# Designing a minibinder against a Uma2 family endonuclease

The target is a Uma2 family endonuclease from Chloroflexota.

Target sequence: MVLRERLITANEFWDIAQLPENAEKRLELIDGVIVEMAPSSQTNTVIAARIIYFLNAFVIPNDLGYVSGPDGGYTVTEKNAYQPDVGFISKARHAELQGVAFPIAPDLAVEVISPSESSNDVLKKVRRYLEAGTKIILTVYSQDKSVYVWKAAEDGSVNAQPLDENDTFDGGDVLPGFTLKVSDIFPK

Starting binder sequence: EEFDFDNEDDIAEMFKRKFYSYVFNSDDNEERFKEAYEFYKRYKDYLKNREDLRLYRRILFKLAE

Here is the predicted structure of the unmutated complex.
């Protein structure tokens, strides 16, 4: 018998996540380990809903692809399966909706960060998204009403651009012409 | 020492706990896997035909290969 790896793959994870005993759990697969996520706060749920609204107001009329909510799953790598609060995947990369999880990483992911999430865990997910071909990750912080825009740099490092309430997020090459005023995503 | 089980459902529940101990933890991964695998082998007569354990058995044995 040849023992190769004992870490859960994304395919095995999605099967486990669909089991009835796990139906009420928020699960992700991070580097082959299943992690149960804390429930989102009222504020963070509202922030995600607002971002979905603004993205879809642009994406749907232009037939650009699909915007997913918090239950939308993505196979990011063989050992990584995430459920970002908001995801966008272009029709060019994924033309048909089929099955449970998207089989590839999104073009853009939004993570609304809870106070319980460690900076190391956040950075790990950002790196895995970028390695898998995600172009833009937004991490959103309700306490100081800030957004970080994460992209791969030309030298292979990870860039993080901070935005505050007075700034506007630009969709760049992922969503050309899309803008989102940062103050618009936070409830008053 | 071994648990004193009242019925097959208790055996199945303990197997699930050992399986989840393996998949939810990055530390002692080899030891956690072996614990789940040896528990299954010890109680196989109570576990092998349970439909609710089909996915668990498949993953466990695939990873043992």
């Amino acid at each position: 018998m040849v023992l190769r790896e004992r870490l859960i793959t994304a395919n095995e994870f999605w099967d486990i996540a669909q089991l009835p005993e796990n139906a009420e759990k928020r699960l992700e697969l991070i580097d082959g380990v299943i992690v149960e996520m804390a429930p989102s706060s009222q504020t963070n749920t509202v922030i995600a809903a607002r971002i979905i609204y603004f993205l879809n107001a642009f994406v749907i009329p232009n037939d650009l692809g699909y915007v997913s909510g918090p239950d939308g799953g993505y196979t990011v790598t063989e050992k990584n399966a995430y459920q970002p609060d908001v995801g966008f995947i272009s029709k060019a990369r994924h033309a048909e909706l089929q099955g449970v999880a998207f089989p590839i990483a999104p073009d853009l992911a939004v993570e609304v960060i809870s106070p319980s999430e460690s900076s190391n865990d956040v950075l790990k997910k950002v790196r895995r998204y970028l390695e898998a071909g995600t172009k833009i990750i937004l991490t959103v912080y309700s306490q100081d009403k800030s957004v970080y825009v994460w992209k791969a740099a030309e030298d292979g490092s990870v860039n993080a651009q901070p935005l505050d309430e007075n700034d506007t997020f630009d969709g760049g090459d992922v969503l050309p012409g899309f803008t989102l005023k940062v103050s618009d995503i936070f409830p008053k | 020492e071994e648990f004193d089980f009242d019925n097959e459902d208790d055996i199945a529940e303990m197997f699930k706990r050992k399986f989840y101990s393996y998949v939810f933890n990055s530390d002692d991964n080899e030891e956690r896997f072996k614990e789940a695998y040896e528990f299954y082998k010890r109680y196989k007569d109570y576990l092998k035909n349970r439909e609710d354990l089909r996915l668990y058995r498949r993953i466990l044995f695939k990873l043992a290969e």

Every structure and binding outcome here is a computed prediction, not a measurement.

## 1. E65→W

The binder's terminal residue, E65, has no steady contact with the target. Should we expect E65→W to boost binding?

No, expect a large decline. The variant cannot be placed reliably on the target, and the contacts do not explain why.

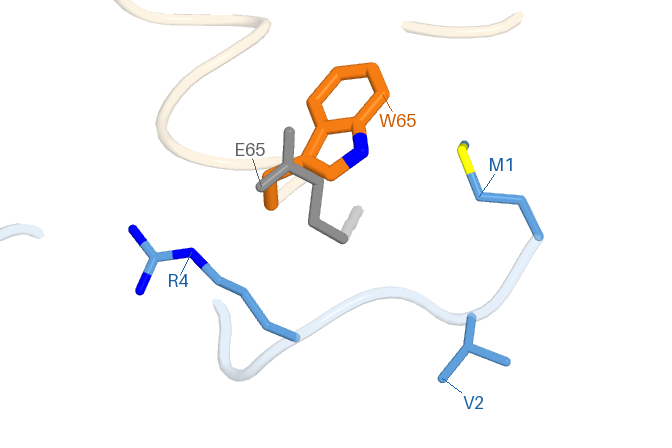
E65→W near target M1, V2 and R4, with the old side chain gray, the new one orange and the target's residues blue. Only one of the repeated predictions is pictured each time, with dashes for its possible hydrogen bonds; a bond that most other predictions lack is treated as absent in the text.

## 2. N29→P

Binder N29, in helix 2, only grazes target R6 and L7. Is it true that N29→P would impair recognition?

True, predicted recognition suffers badly, and no convincing complex emerges. Proline restricts the backbone and lacks an amide hydrogen, so it may distort this part of the binder.

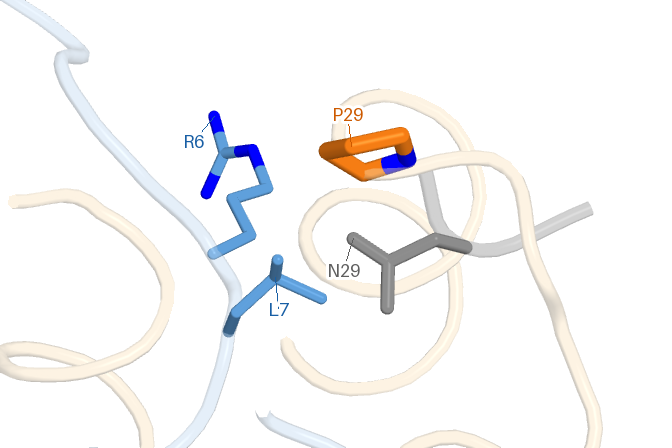
N29→P, overlaid on the earlier design's pose, beside target R6 and L7.

## 3. Y56→N

In helix 3, binder Y56 rests against target L19 and hydrogen-bonds to target E21. Is Y56→N bad news for binding?

Yes, the prediction is very bad news. The binding arrangement becomes uncertain. Asparagine can form hydrogen bonds, but is probably too short to reach the glutamate while covering the leucine.

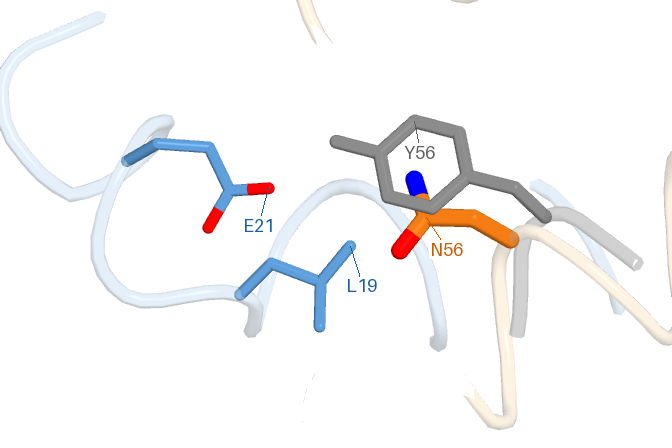
Y56→N with target L19 and E21.

## 4. A64→M

Binder A64, at the end of helix 3, lightly brushes target M1 and R6. Is A64→M likely to strengthen binding?

No, a decline is predicted, with no dependable placement of the binder. The longer side chain may crowd the start of the target chain.

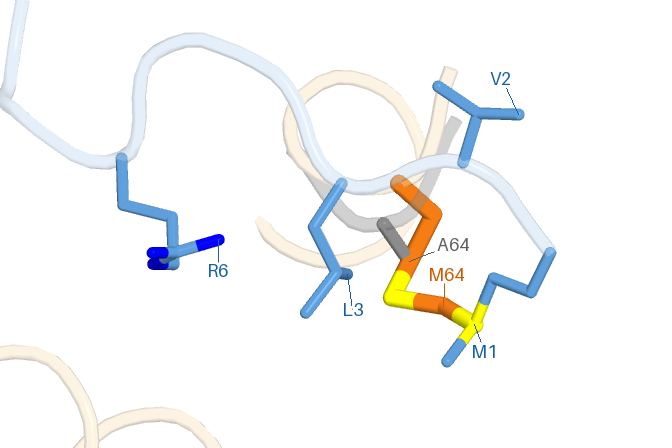
A64→M near target M1, V2, L3 and R6.

## 5. Y20→M

Binder Y20, in helix 1, hydrogen-bonds to target E21 and N22. Y20→M would impair recognition: true or false?

True, modelled recognition weakens, and the complex is poorly defined. Methionine lacks tyrosine's hydroxyl and ring, so it probably serves these polar partners less well. The starting sequence remains the working design.

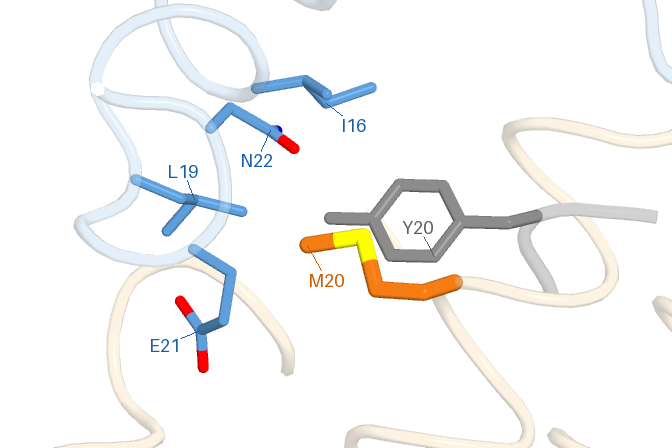
Y20→M with target I16, L19, E21 and N22.

## 6. K62→R

Binder K62, in helix 3, lies against target E12 and forms a salt bridge with it. Does K62→R spell trouble for binding?

No, predicted binding improves greatly. R62 keeps both interactions and adds a hydrogen bond to the backbone of target L7. Arginine's broad guanidinium group has several hydrogen-bond donors, which probably lets it hold both partners at once. The substitution enters the working design.

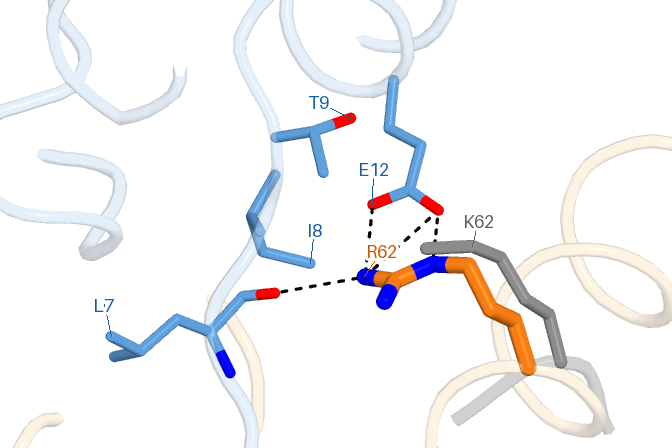
K62→R with target L7, I8, T9 and E12.

## 7. Y22→F

In the working design, Y22 of helix 1 leans on target R4 and R6, with backbone-mediated hydrogen bonds to both. Should Y22→F boost binding?

Yes, a boost is predicted, and F22 is carried forward. It retains only the packing against target R6, but binder S26 now meets target V33, and binder N29 settles against target R6. The ring appears sufficient here, and removing the hydroxyl may let nearby residues sit closer.

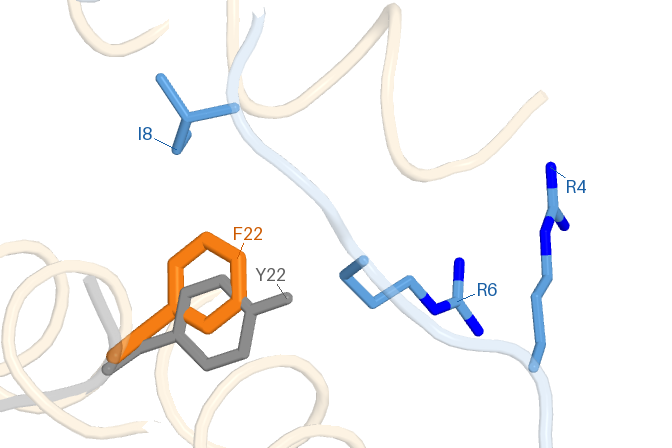
Y22→F with target R4, R6 and I8.

## 8. F24→L, E30→A and E65→K

Binder F24, in helix 1, nestles against target L27 and I34, while E30, in helix 2, forms a salt bridge with target R6. Binder E65 now has a backbone hydrogen bond to target R4. Is it true that F24→L, E30→A and E65→K together would impair recognition?

True, a severe loss is predicted, and the set is dropped. L24 reaches target I34 but not L27, A30 has no steady contact, and K65 merely skims target E5. Binder N29 also loses its packing against target R6. Reduced hydrophobic coverage and the missing salt bridge are plausible causes, though their effects cannot be separated.

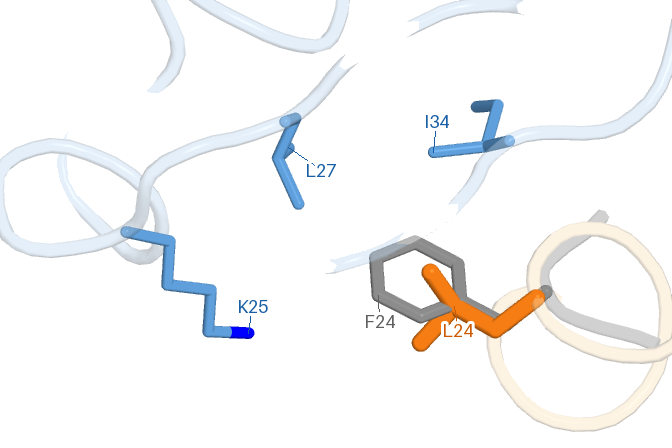
F24→L with target K25, L27 and I34.

## 9. L55→V, Y56→H and E65→Q

Binder L55, in helix 3, touches target D15, I16 and L19. Its neighbor Y56 engages target L19 and E21, and binder E65 has its backbone bond to target R4. Are L55→V, Y56→H and E65→Q bad news for binding?

No, they are predicted to be good news, and all three join the working design. V55 and H56 preserve their predecessors' contacts, while Q65 has no steady partner. Binder K16 gains packing against target E21, and binder N29 loses its packing against target R6. Histidine offers both a ring and a hydrogen-bonding group, which may explain why it is tolerated where asparagine is not. No single substitution can take credit for the gain.

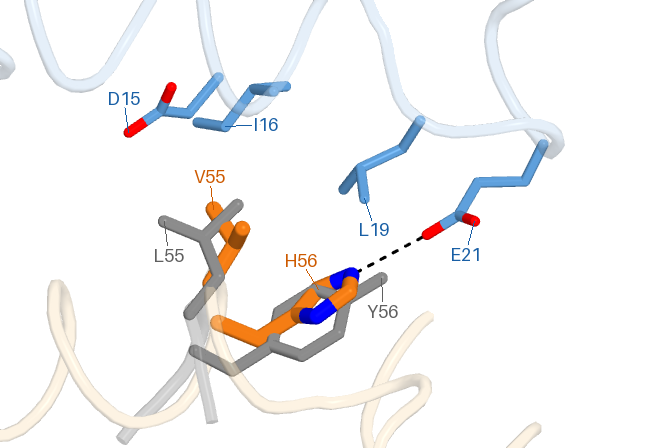
L55→V and Y56→H with target D15, I16, L19 and E21.

## 10. Y20→N, R62→W and L63→V

Binder Y20 bonds to target E21 and N22, and binder R62 links target L7 and E12. Next along helix 3, L63 lies against target R6 and makes a backbone hydrogen bond to it. Can we expect tighter binding from Y20→N, R62→W and L63→V?

No, expect a steep decline, with no trustworthy model of the complex. Tryptophan cannot replace arginine's salt bridge, and the other two side chains lose reach. Any of these could contribute.

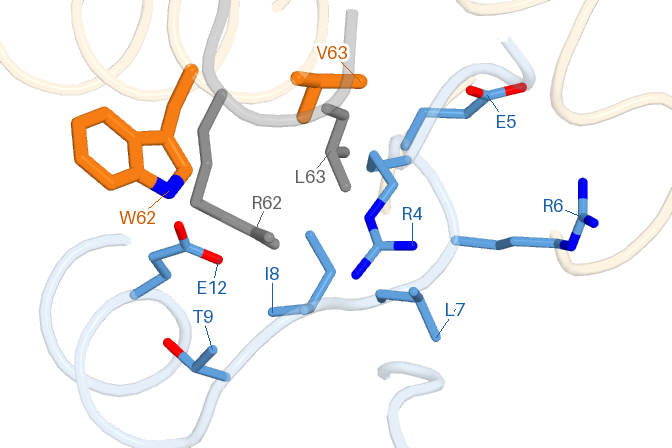
R62→W and L63→V with target residues including R6, L7 and E12.

## 11. N29→I

Binder N29 now hydrogen-bonds to the backbone of target R6. N29→I would impair recognition: true?

Not true; predicted recognition stays about level, and the working design keeps N29. I29 gives up the bond and only grazes target L7. That bond seems dispensable, which fits the idea that proline's problem in round 2 is backbone geometry.

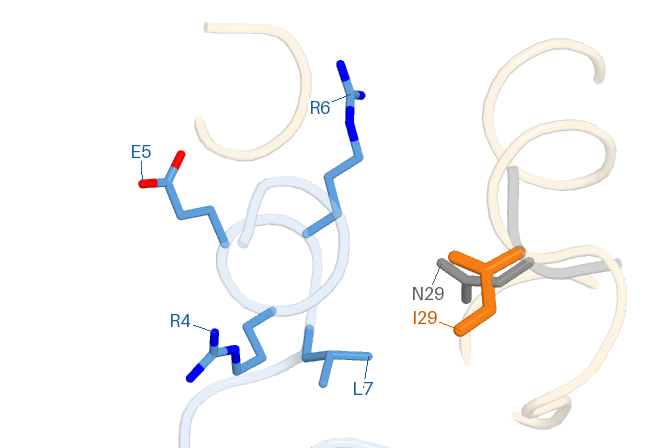
N29→I near target R4, E5, R6 and L7.

## 12. F3→Y

Binder F3 sits in a loop with no lasting target contact. Is F3→Y bad news for binding?

It is predicted to be neither good nor bad, and is not adopted. Y3 also has no steady contact, so its added hydroxyl presumably finds no partner on the target.

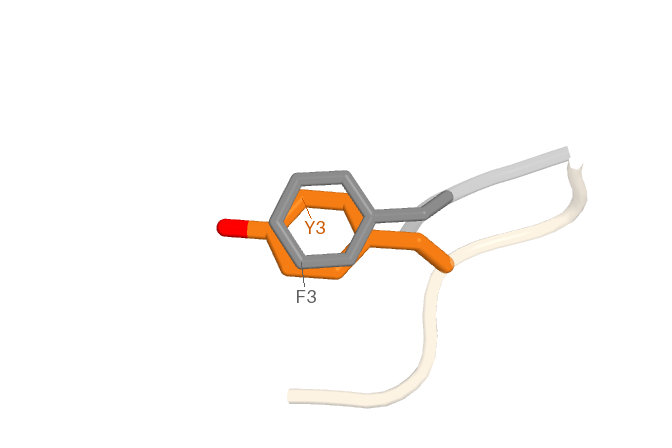
F3→Y, with no target residue close enough to draw.

## 13. Y20→F, N29→V and I59→Y

Binder Y20 bonds to target E21 and N22, and binder N29 to the backbone of target R6. In helix 3, I59 fits against target E12 and I16. Should Y20→F, N29→V and I59→Y improve binding?

No, a large drop is predicted. F20 touches target L19 and E21 without hydrogen bonds. Y59 keeps the old partners and adds packing and a hydrogen bond with target D15. Binder V29, F33 and L63 all meet target L3, but binder F19, F22 and S26 lose their packing against target I16, R6 and V33, respectively. The missing hydroxyl at 20 or extra bulk at 59 may shift the binder, and the new contacts apparently do not compensate.

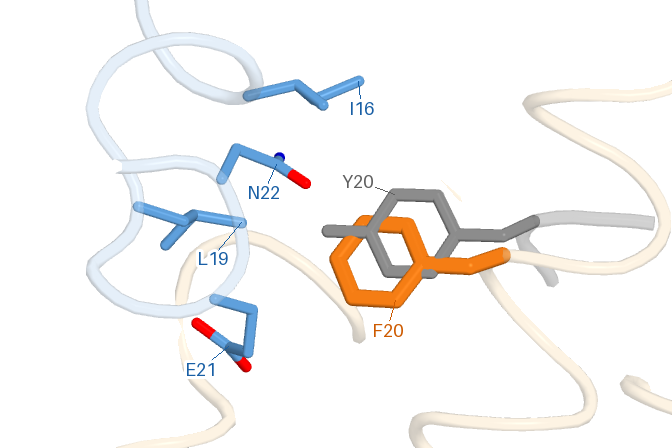
Y20→F with target I16, L19, E21 and N22.

## 14. R58→I, I59→R and R62→K

Along binder helix 3, R58 forms a salt bridge with target D15, I59 covers target E12 and I16, and R62 holds target L7 and E12. Is it true that R58→I, I59→R and R62→K would hurt recognition?

True, predicted recognition falls sharply, and the binder's position becomes unclear. Returning to lysine undoes the gain of round 6 and probably contributes. Removing a salt bridge and placing a charge beside hydrophobic target I16 may add to the damage.

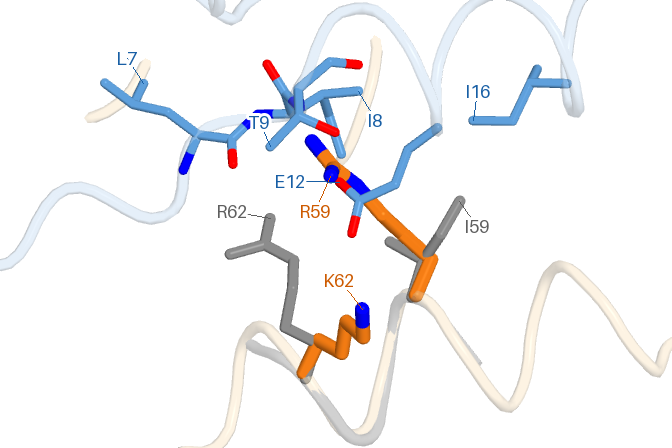
R62→K and I59→R, overlaid on the earlier design's pose, with target L7, I8, T9, E12 and I16.

## 15. L47→I

Binder L47, in helix 2, makes no sustained contact with the target. Does L47→I bode ill for binding?

No, predicted binding is about the same, and L47 stays. I47 does not engage the target either, and this conservative exchange probably leaves the fold intact.

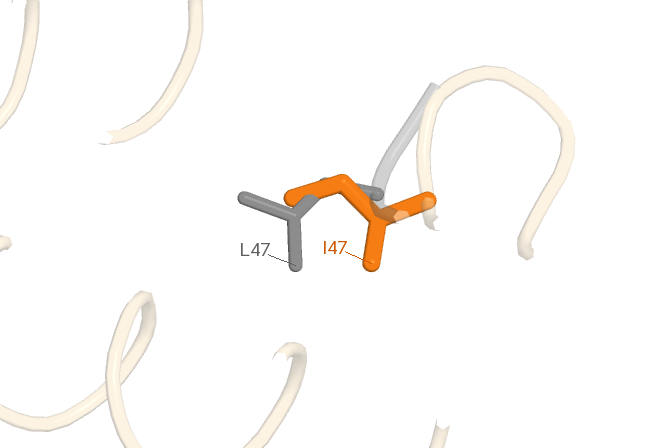
L47→I, with no target residue near enough to show.

## What the predictions favor

The best design overall comes from round 9. It carries Y22→F, L55→V, Y56→H, K62→R and E65→Q, and is predicted to bind far better than the start, with a confidently modelled interface.

Final binder sequence: EEFDFDNEDDIAEMFKRKFYSFVFNSDDNEERFKEAYEFYKRYKDYLKNREDLRVHRRILFRLAQ

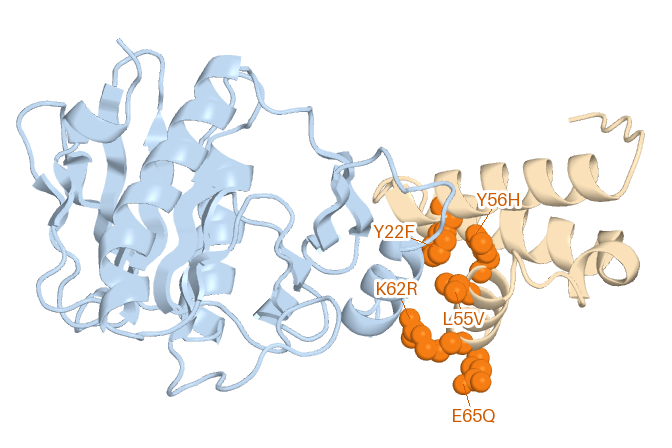
The final complex, with the target pale blue, the binder pale orange and side chains that differ from the start as orange spheres.

The predictions favor positive binder side chains facing the target's acidic ones: K16 opposite E21, R58 opposite D15 and R62 opposite E12. Arginine at 62, which also reaches the target backbone, gives the largest gain from a lone substitution. Near target E21, rings that can hydrogen-bond are favored: tyrosine at binder position 20, and histidine or tyrosine at 56.

Hydrophobic binder residues F19, V55 and I59 cover target I16, while binder V23 and F24 cover target I8, L27 and I34. Binder F22, F33 and L63 surround target R6, with binder E30 supplying the opposite charge. At 22, phenylalanine is preferred to tyrosine.

The predictions argue against proline at binder position 29, methionine at 20 or 64, asparagine at 56 and tryptophan at 65. Removing salt bridges, shrinking binder F24 or enlarging binder I59 also looks risky, although that evidence comes only from combined substitutions.